# Substitutions in a minibinder against a putative pre-16S rRNA nuclease

The target is a putative pre-16S rRNA nuclease from Chloroflexota.

Target sequence: MRTLGLDVGNRRIGISISDGIGIIASPLGYITRTVQSEDVFAILREAAHHGVGHIIIGIPFLANGSIGEQARLVNKFRCELQAQTDLLISTWDERYSTIEAERLLREVGRKPSREKGKVDAAAAAVILQSYLDQQRS

Starting binder sequence: DEDDDDEIYIAVLLFLLIKSLKVLIRFERKSDDDGDDDDRDERAEIIKYLRENFQKMLKEIFESLN

Predicted structure:
Amino acid sequence: MRTLGLDVGNRRIGISISDGIGIIASPLGYITRTVQSEDVFAILREAAHHGVGHIIIGIPFLANGSIGEQARLVNKFRCELQAQTDLLISTWDERYSTIEAERLLREVGRKPSREKGKVDAAAAAVILQSYLDQQRS
Amino acid sequence: DEDDDDEIYIAVLLFLLIKSLKVLIRFERKSDDDGDDDDRDERAEIIKYLRENFQKMLKEIFESLN
Repeated sequence: MRTLGLDVGNRRIGISISDGIGIIASPLGYITRTVQSEDVFAILREAAHHGVGHIIIGIPFLANGSIGEQARLVNKFRCELQAQTDLLISTWDERYSTIEAERLLREVGRKPSREKGKVDAAAAAVILQSYLDQQRS
Repeated sequence: DEDDDDEIYIAVLLFLLIKSLKVLIRFERKSDDDGDDDDRDERAEIIKYLRENFQKMLKEIFESLN
């Protein structure tokens, strides 16, 4: 059973996928956001398509640990997603990533209006990989 | 701008490739055990996935450099 990683942004949701044992993440794709209920449906369709049993959502807390506006929006999406599925949904605090992973996520976030969604998928893969690494440590 | 996006994408793929390689090396070093058949089947499936994923990522890096 595979794990899906999400990088929930304002314009796009980046999507990543793990192997069946939960060792390595890879970029999968992205969706372009419309309305939140339709975004939730699209994610659950991807999860069903790939035999997913666990969804990981990155939470962008502020550096001081407080909840900023972006983290609130991501958590609202998480709550609506959880209301529509029995799948296990967990969050990943992006501050607990390794230095290299945190640097990559910061570089992705520098240009939120990027045209290519592959960067969003890459961010989702970094998030998922960071979670998987901690589970195996 | 577009080059910047490709550089970030490549950096992420390299990050993931290094992790994949470390896992592959660990599993290859344990490949000669006459252990439990369940362990061998699980390991073989992981190695197959990692090799396929590794090849896919290399192809994407190669295409992004062009």

All structures and outcomes described here are computed predictions, and none has been measured in an experiment.

(1) The starting binder serves as the first template, the best design so far, against which a mutant is compared. Here Lys19 to Gln is examined. In the binder's first helix, Lys19 lies against target Gln129 and Asp133 and forms a salt bridge with the latter. Predicted binding is greatly diminished, and the template is kept. The mutant cannot be placed reliably on the target, so its contacts are unknown. Glutamine is uncharged, which suggests that the pairing with Asp133 is an important anchor.

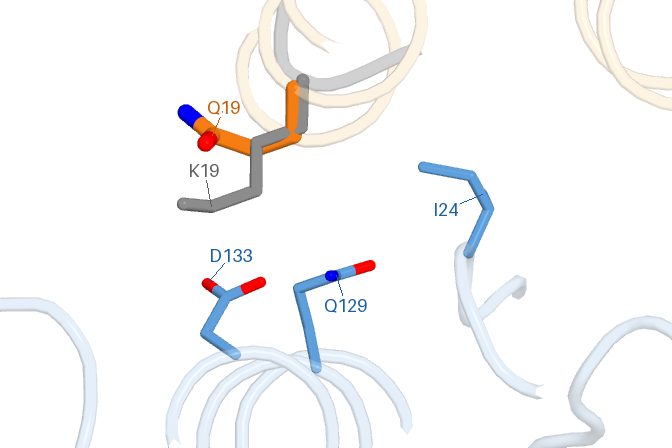
Lys19 to Gln, with the old side chain in gray, the new one in orange, and target Ile24, Gln129 and Asp133 in blue. In every panel, a dashed line is a polar contact in that particular model; only those that persist from model to model count as bonds in the text.

(2) The Asn53 to Ala mutant alters the binder's second helix, where Asn53 only grazes target Ile24, Ala25 and Ser26. It is predicted to be the weaker binder, so Asn53 stays. No dependable bound arrangement emerges for the mutant. Such light contacts do not explain the loss, although the amide may have a polar role that a methyl group cannot fill.

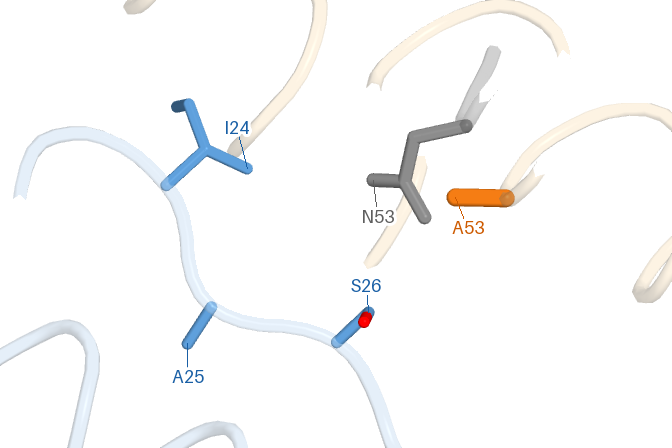
Asn53 to Ala near target Ile24, Ala25 and Ser26, with the mutant superimposed on the template's pose.

(3) Ile46, in the binder's second helix, rests on target Ile21 and Ile23. Modelled binding after Ile46 to Met is about the same, and the template is unchanged. Methionine reaches both isoleucines, so one hydrophobic side chain appears able to replace another. Elsewhere, target Lys111 exchanges a salt bridge with binder Asp4 for a backbone hydrogen bond with binder Asp1, and binder Glu42 eases away from target Ile21.

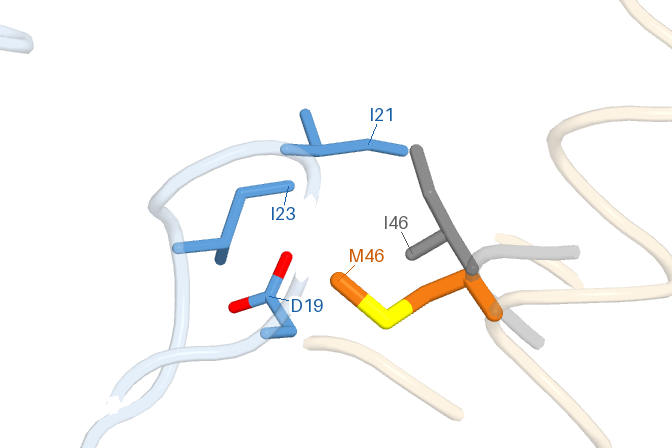
Ile46 to Met beside target Asp19, Ile21 and Ile23.

(4) Here Arg26 to Gln is examined, at a position in the first helix that has no persistent contact with the target. Predicted binding is essentially unaffected, and Arg26 is retained. Glutamine finds no steady partner either, which probably accounts for the tolerance. A salt bridge between binder Asp1 and target Lys111 disappears without evident cost.

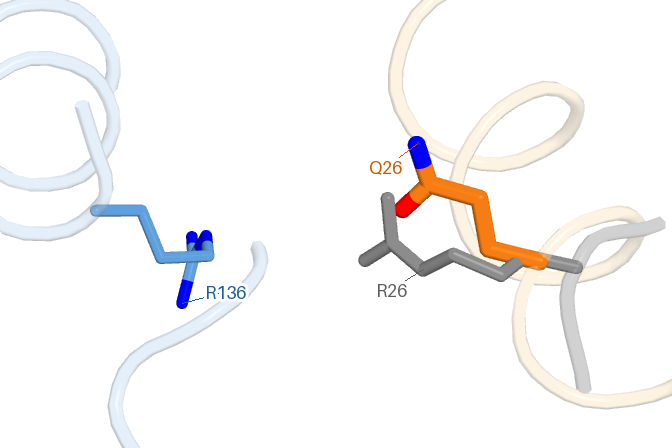
Arg26 to Gln, shown with target Arg136.

(5) The Val12 to Ile mutant changes a residue of the first helix that sits among target Leu104, Ala122 and Val126. It is predicted to be the stronger binder and becomes the template. Isoleucine touches the same residues, and its extra carbon probably fills this hydrophobic patch more completely. Neighboring contacts also shift: binder Ile8 gains target Leu104 and Val119, and binder Tyr9 gains Val119. Meanwhile, binder Asp4, Asp5 and Leu13 lose their respective contacts with target Lys111, Val119 and Pro27.

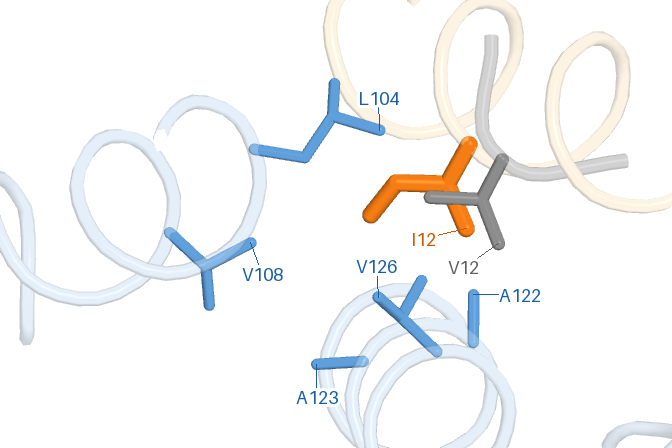
Val12 to Ile among target Leu104, Val108, Ala122, Ala123 and Val126.

(6) Near the start of the first helix, binder Asp5 lies against target Arg114 and forms a salt bridge with it. Computed binding after Asp5 to Glu is weaker, and the substitution is dropped. Glutamate touches target Arg114 and Glu115 and hydrogen bonds to the backbone of Glu115 and Lys116, but the salt bridge is gone and binder Ile8 leaves target Val119. Because the charge is conserved, the longer side chain is the likely difficulty, perhaps by placing that charge near the acidic Glu115.

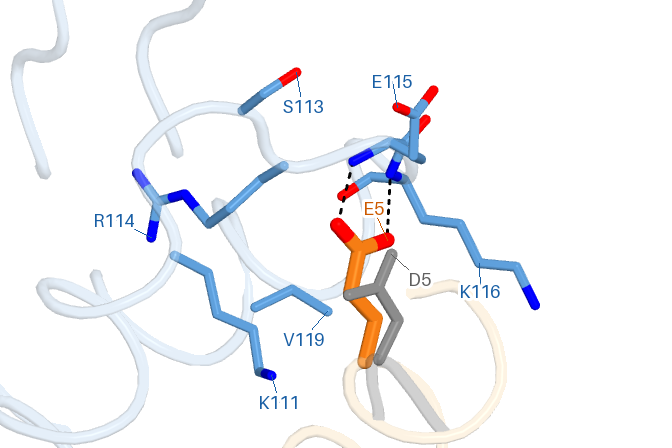
Asp5 to Glu with target residues including Arg114, Glu115, Lys116 and Val119.

(7) Here Glu42 to Gln is examined. In the template, this residue of the second helix makes only marginal contact with target Ile21. Expected binding is little changed, so Glu42 remains. Glutamine settles more closely against Ile21. A neutral amide may be easier to place beside a hydrophobic group than a carboxylate is, but the contact seems to contribute little.

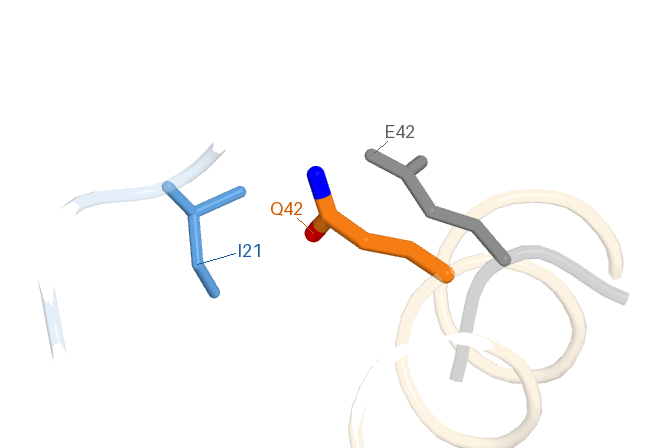
Glu42 to Gln beside target Ile21.

(8) The Tyr9 to Leu mutant replaces an aromatic ring in the first helix that contacts target Lys118, Val119 and Ala122. It is predicted to be neither clearly stronger nor weaker, and is not carried forward. Leucine keeps Lys118 and Val119 but loses Ala122, and binder Ile8 loses target Leu104. Binder Asp5 and Tyr49 gain hydrogen bonds to the target backbone at Lys116 and Ile17, respectively. These changes may offset one another, and the ring appears dispensable.

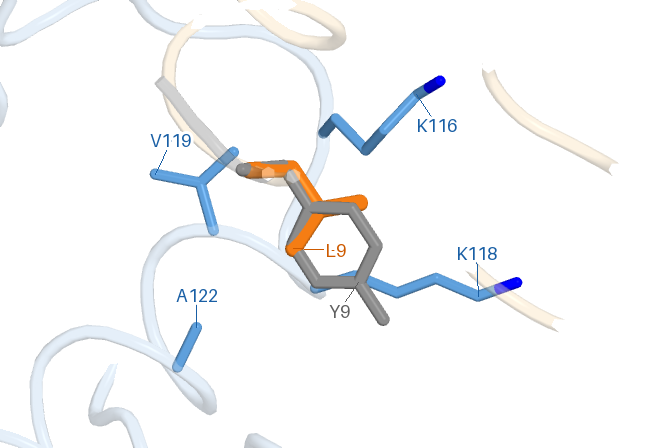
Tyr9 to Leu with target Lys116, Lys118, Val119 and Ala122.

(9) In the present template, Ile46 of the second helix leans on target Ile21. Predicted binding after Ile46 to Leu is about the same, and isoleucine is kept. Leucine preserves that contact and adds target Asp19, while binder Arg26 is no longer close to the like charge of target Arg136. Taken with the methionine mutant, this suggests that position 46 accepts hydrophobic side chains of similar size regardless of branching.

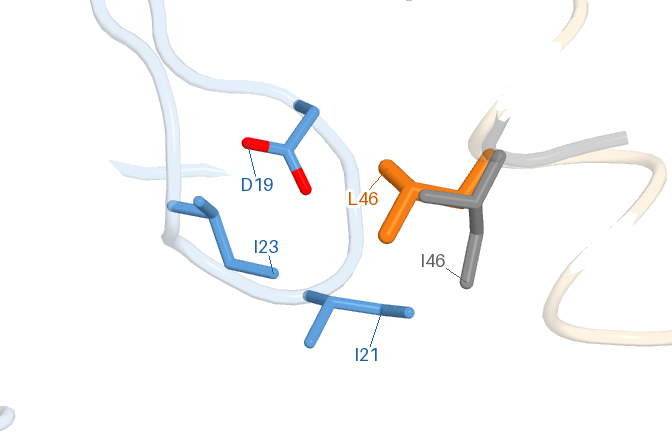
Ile46 to Leu beside target Asp19, Ile21 and Ile23.

(10) Here Asp5 to Asn is examined, removing the charge that pairs this residue of the first helix with target Arg114. Modelled binding is essentially unaffected, and the template stands. Asparagine makes no lasting target contact, binder Ile8 loses target Val119, and binder Asn53 gains a hydrogen bond to target Ser26. The salt bridge therefore seems expendable, and its loss alone is unlikely to explain the glutamate result.

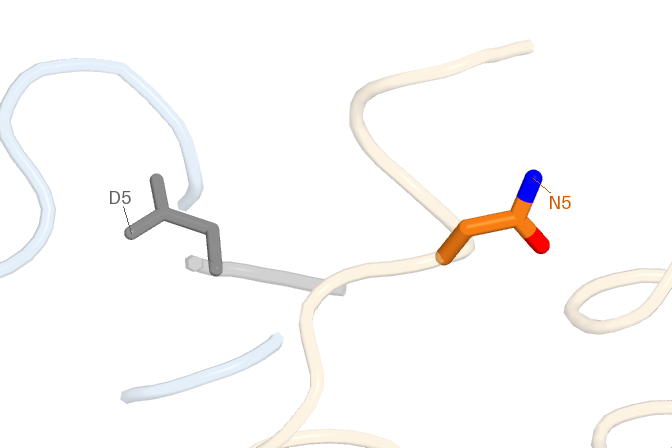
Asp5 to Asn, with the template superimposed on the mutant's pose.

(11) The Phe15 to Val mutant alters the middle of the first helix, where the phenyl ring lies across target Glu100, Ala101, Leu104 and Val126. It is predicted to be by far the weaker binder, and Phe15 is retained. The mutant's position on the target is too uncertain for contacts to be assigned. Valine is hydrophobic but short, and presumably cannot span the surface that the ring covers.

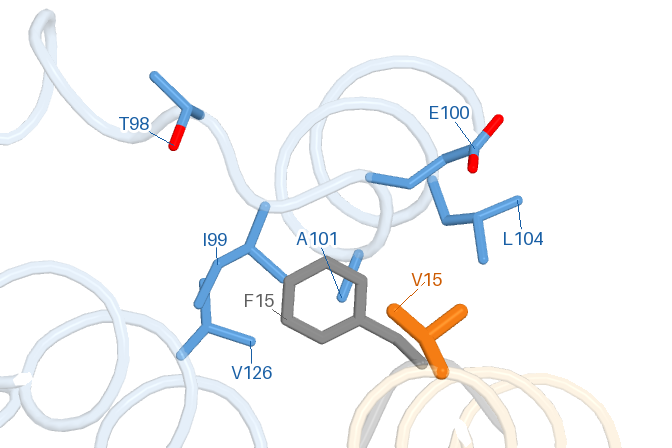
Phe15 to Val with target residues including Glu100, Ala101, Leu104 and Val126.

(12) Near the end of the second helix, binder Ser64 just brushes target Lys118. Computed binding after Ser64 to Thr is stronger, and this mutant, which also carries Ile12, becomes the template. Threonine touches Lys118 just as lightly. The only new feature elsewhere is that binder Glu2 approaches target Glu115, a meeting of like charges that would not ordinarily help. The contacts leave the gain unexplained.

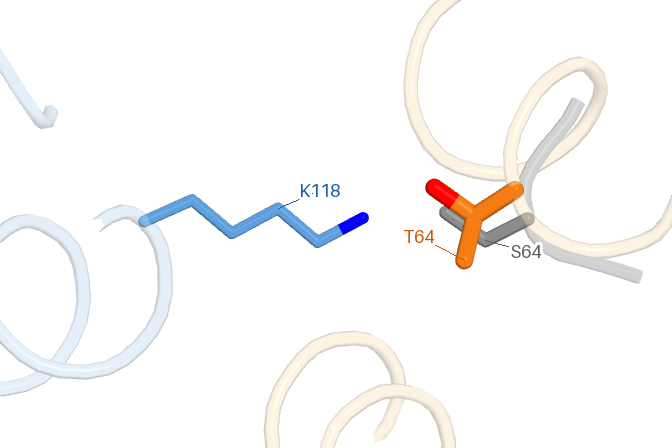
Ser64 to Thr near target Lys118.

(13) Here Ser20 to Asn is examined, at a site in the first helix that makes glancing contact with target Ile24. Predicted binding is enhanced, and Asn20 joins Ile12 and Thr64 in the template. Asparagine likewise only skims Ile24, and no other contact changes, so the interface offers no clear reason for the improvement.

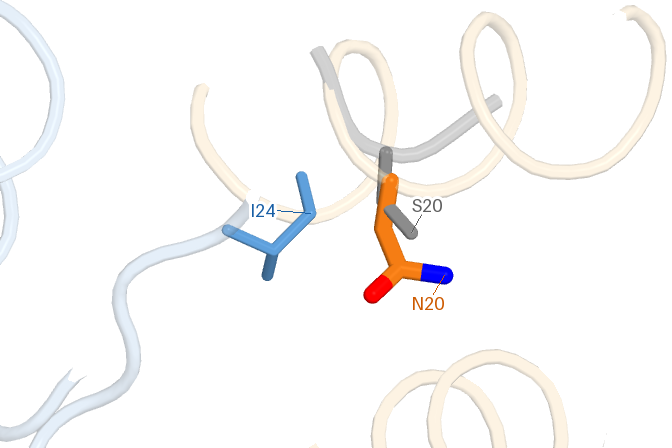
Ser20 to Asn near target Ile24.

(14) The Asn53 to Gln mutant lengthens a side chain of the second helix that lightly touches target Ile24 and Ser26. It is predicted to be the weaker binder and is set aside. Glutamine presses against Ser26 and hydrogen bonds to it, and binder Asp1 gains a backbone hydrogen bond to target Lys111. However, binder Glu2 and Asp5 lose their packing against target Lys116. Since alanine is also unfavorable, the position may need both the length and the polarity of asparagine.

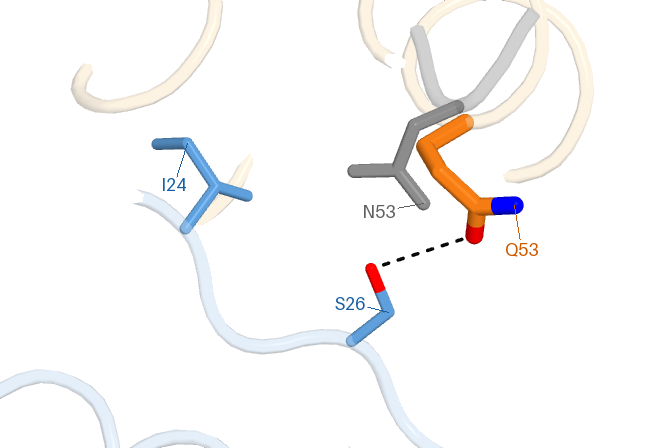
Asn53 to Gln beside target Ile24 and Ser26.

(15) Binder Phe15 still covers target Glu100, Ala101, Leu104 and Val126. Modelled binding after Phe15 to Thr is weaker, so the template is kept. Threonine scarcely reaches target Ile99 and Ala101. Binder Ile8 loses target Glu107 and Val119, and binder Ile12 shifts from target Leu104 to Leu105. New contacts from binder Leu13 to target Pro27 and from binder Asn20 to target Ile24 do not compensate. Removing the large ring appears to disturb packing along the first helix.

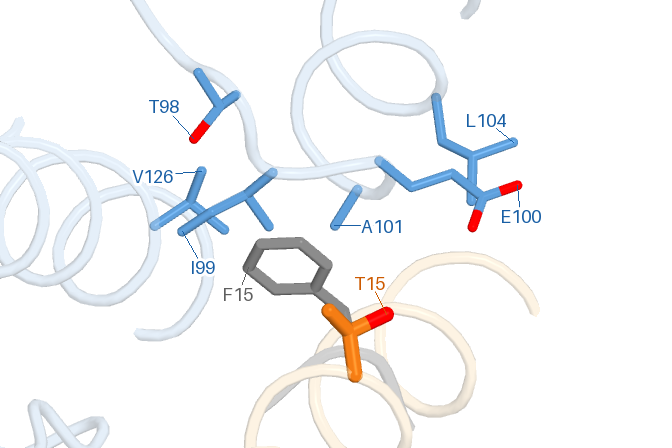
Phe15 to Thr with target Thr98, Ile99, Glu100, Ala101, Leu104 and Val126.

(16) Here Arg26 to Glu is examined, reversing the charge of a residue in the first helix that has no stable target partner. Expected binding is practically unaffected, and Arg26 stays. Glutamate forms a salt bridge with target Arg136, while target Lys111 gains a salt bridge with binder Asp5 and a backbone hydrogen bond with binder Asp1. Such peripheral charge pairs may do little more than repay the cost of displacing water.

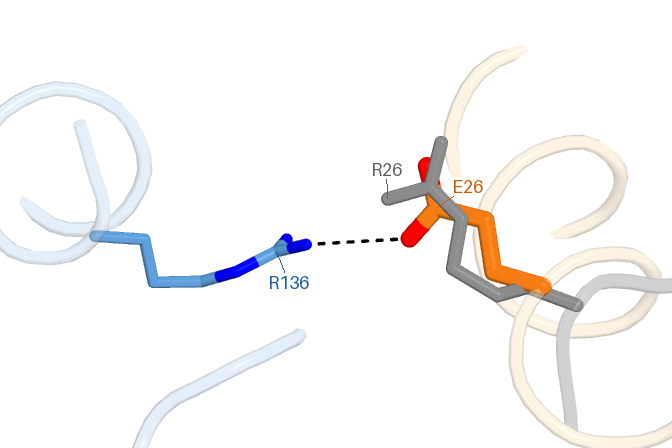
Arg26 to Glu, shown with target Arg136.

(17) The Phe15 to Ala mutant puts a methyl group where the binder's ring meets target Glu100, Ala101, Leu104 and Val126. It is predicted to be the weaker binder and is not adopted. Alanine makes only faint contact with target Ile99. Again, binder Ile8 loses target Glu107 and Val119, and binder Ile12 loses target Leu104, although binder Leu13 gains target Pro27 and binder Asn53 hydrogen bonds to target Ser26. Valine, threonine and alanine differ in polarity and shape, so the missing aromatic bulk is the likely common cause.

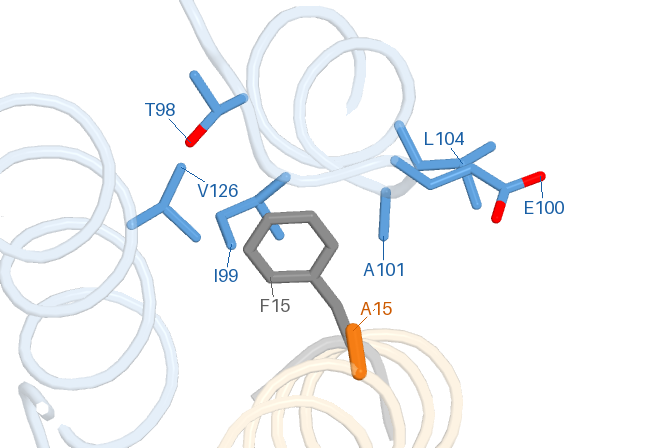
Phe15 to Ala with target Thr98, Ile99, Glu100, Ala101, Leu104 and Val126.

(18) In the current template, Asp5 of the first helix rests against target Lys116. Predicted binding after Asp5 to Ser is about the same, and the template is unchanged. Serine only grazes target Ser113, Lys116 and Val119, while binder Glu2 and Ile8 lose their packing against Lys116 and Val119, respectively. As with asparagine, a short polar side chain seems sufficient here, even without a charge.

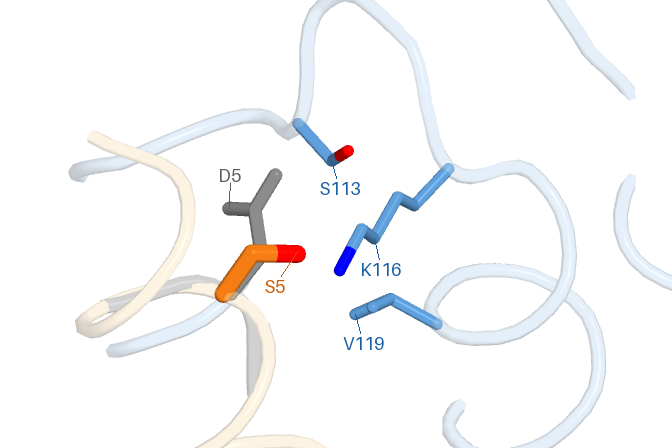
Asp5 to Ser near target Ser113, Lys116 and Val119.

The best design overall combines Val12 to Ile, Ser20 to Asn and Ser64 to Thr. It is predicted to bind far better than the starting binder, and its interface is modelled with confidence.

Final binder sequence: DEDDDDEIYIAILLFLLIKNLKVLIRFERKSDDDGDDDDRDERAEIIKYLRENFQKMLKEIFETLN

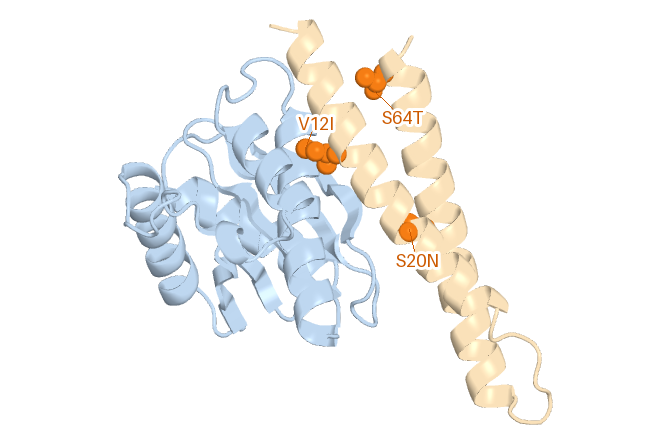
The final complex, with the target in pale blue, the binder in pale orange and the side chains that differ from the start as orange spheres.

Against this target, the predictions favor a hydrophobic face on the binder's first helix, anchored by a positive charge. Position 15 calls for a large ring over target Glu100, Ala101, Leu104 and Val126. Position 12 prefers isoleucine to valine against target Leu104, Ala122 and Val126, and position 19 favors lysine paired with target Asp133. Binder Ile8, Leu16, Val23, Phe27, Tyr49 and Leu50 extend the modelled interface, although their importance is untested. Binder positions 9 and 46 tolerate the other sizable hydrophobic residues tried. Asparagine at positions 20 and 53 and threonine at 64 are favored for reasons the contacts do not reveal.

The predictions argue against shrinking binder Phe15, neutralizing Lys19, shortening or lengthening Asn53, and extending Asp5 to glutamate. They show little benefit from adjusting the peripheral charges at binder positions 5, 26 and 42, even where a new salt bridge forms.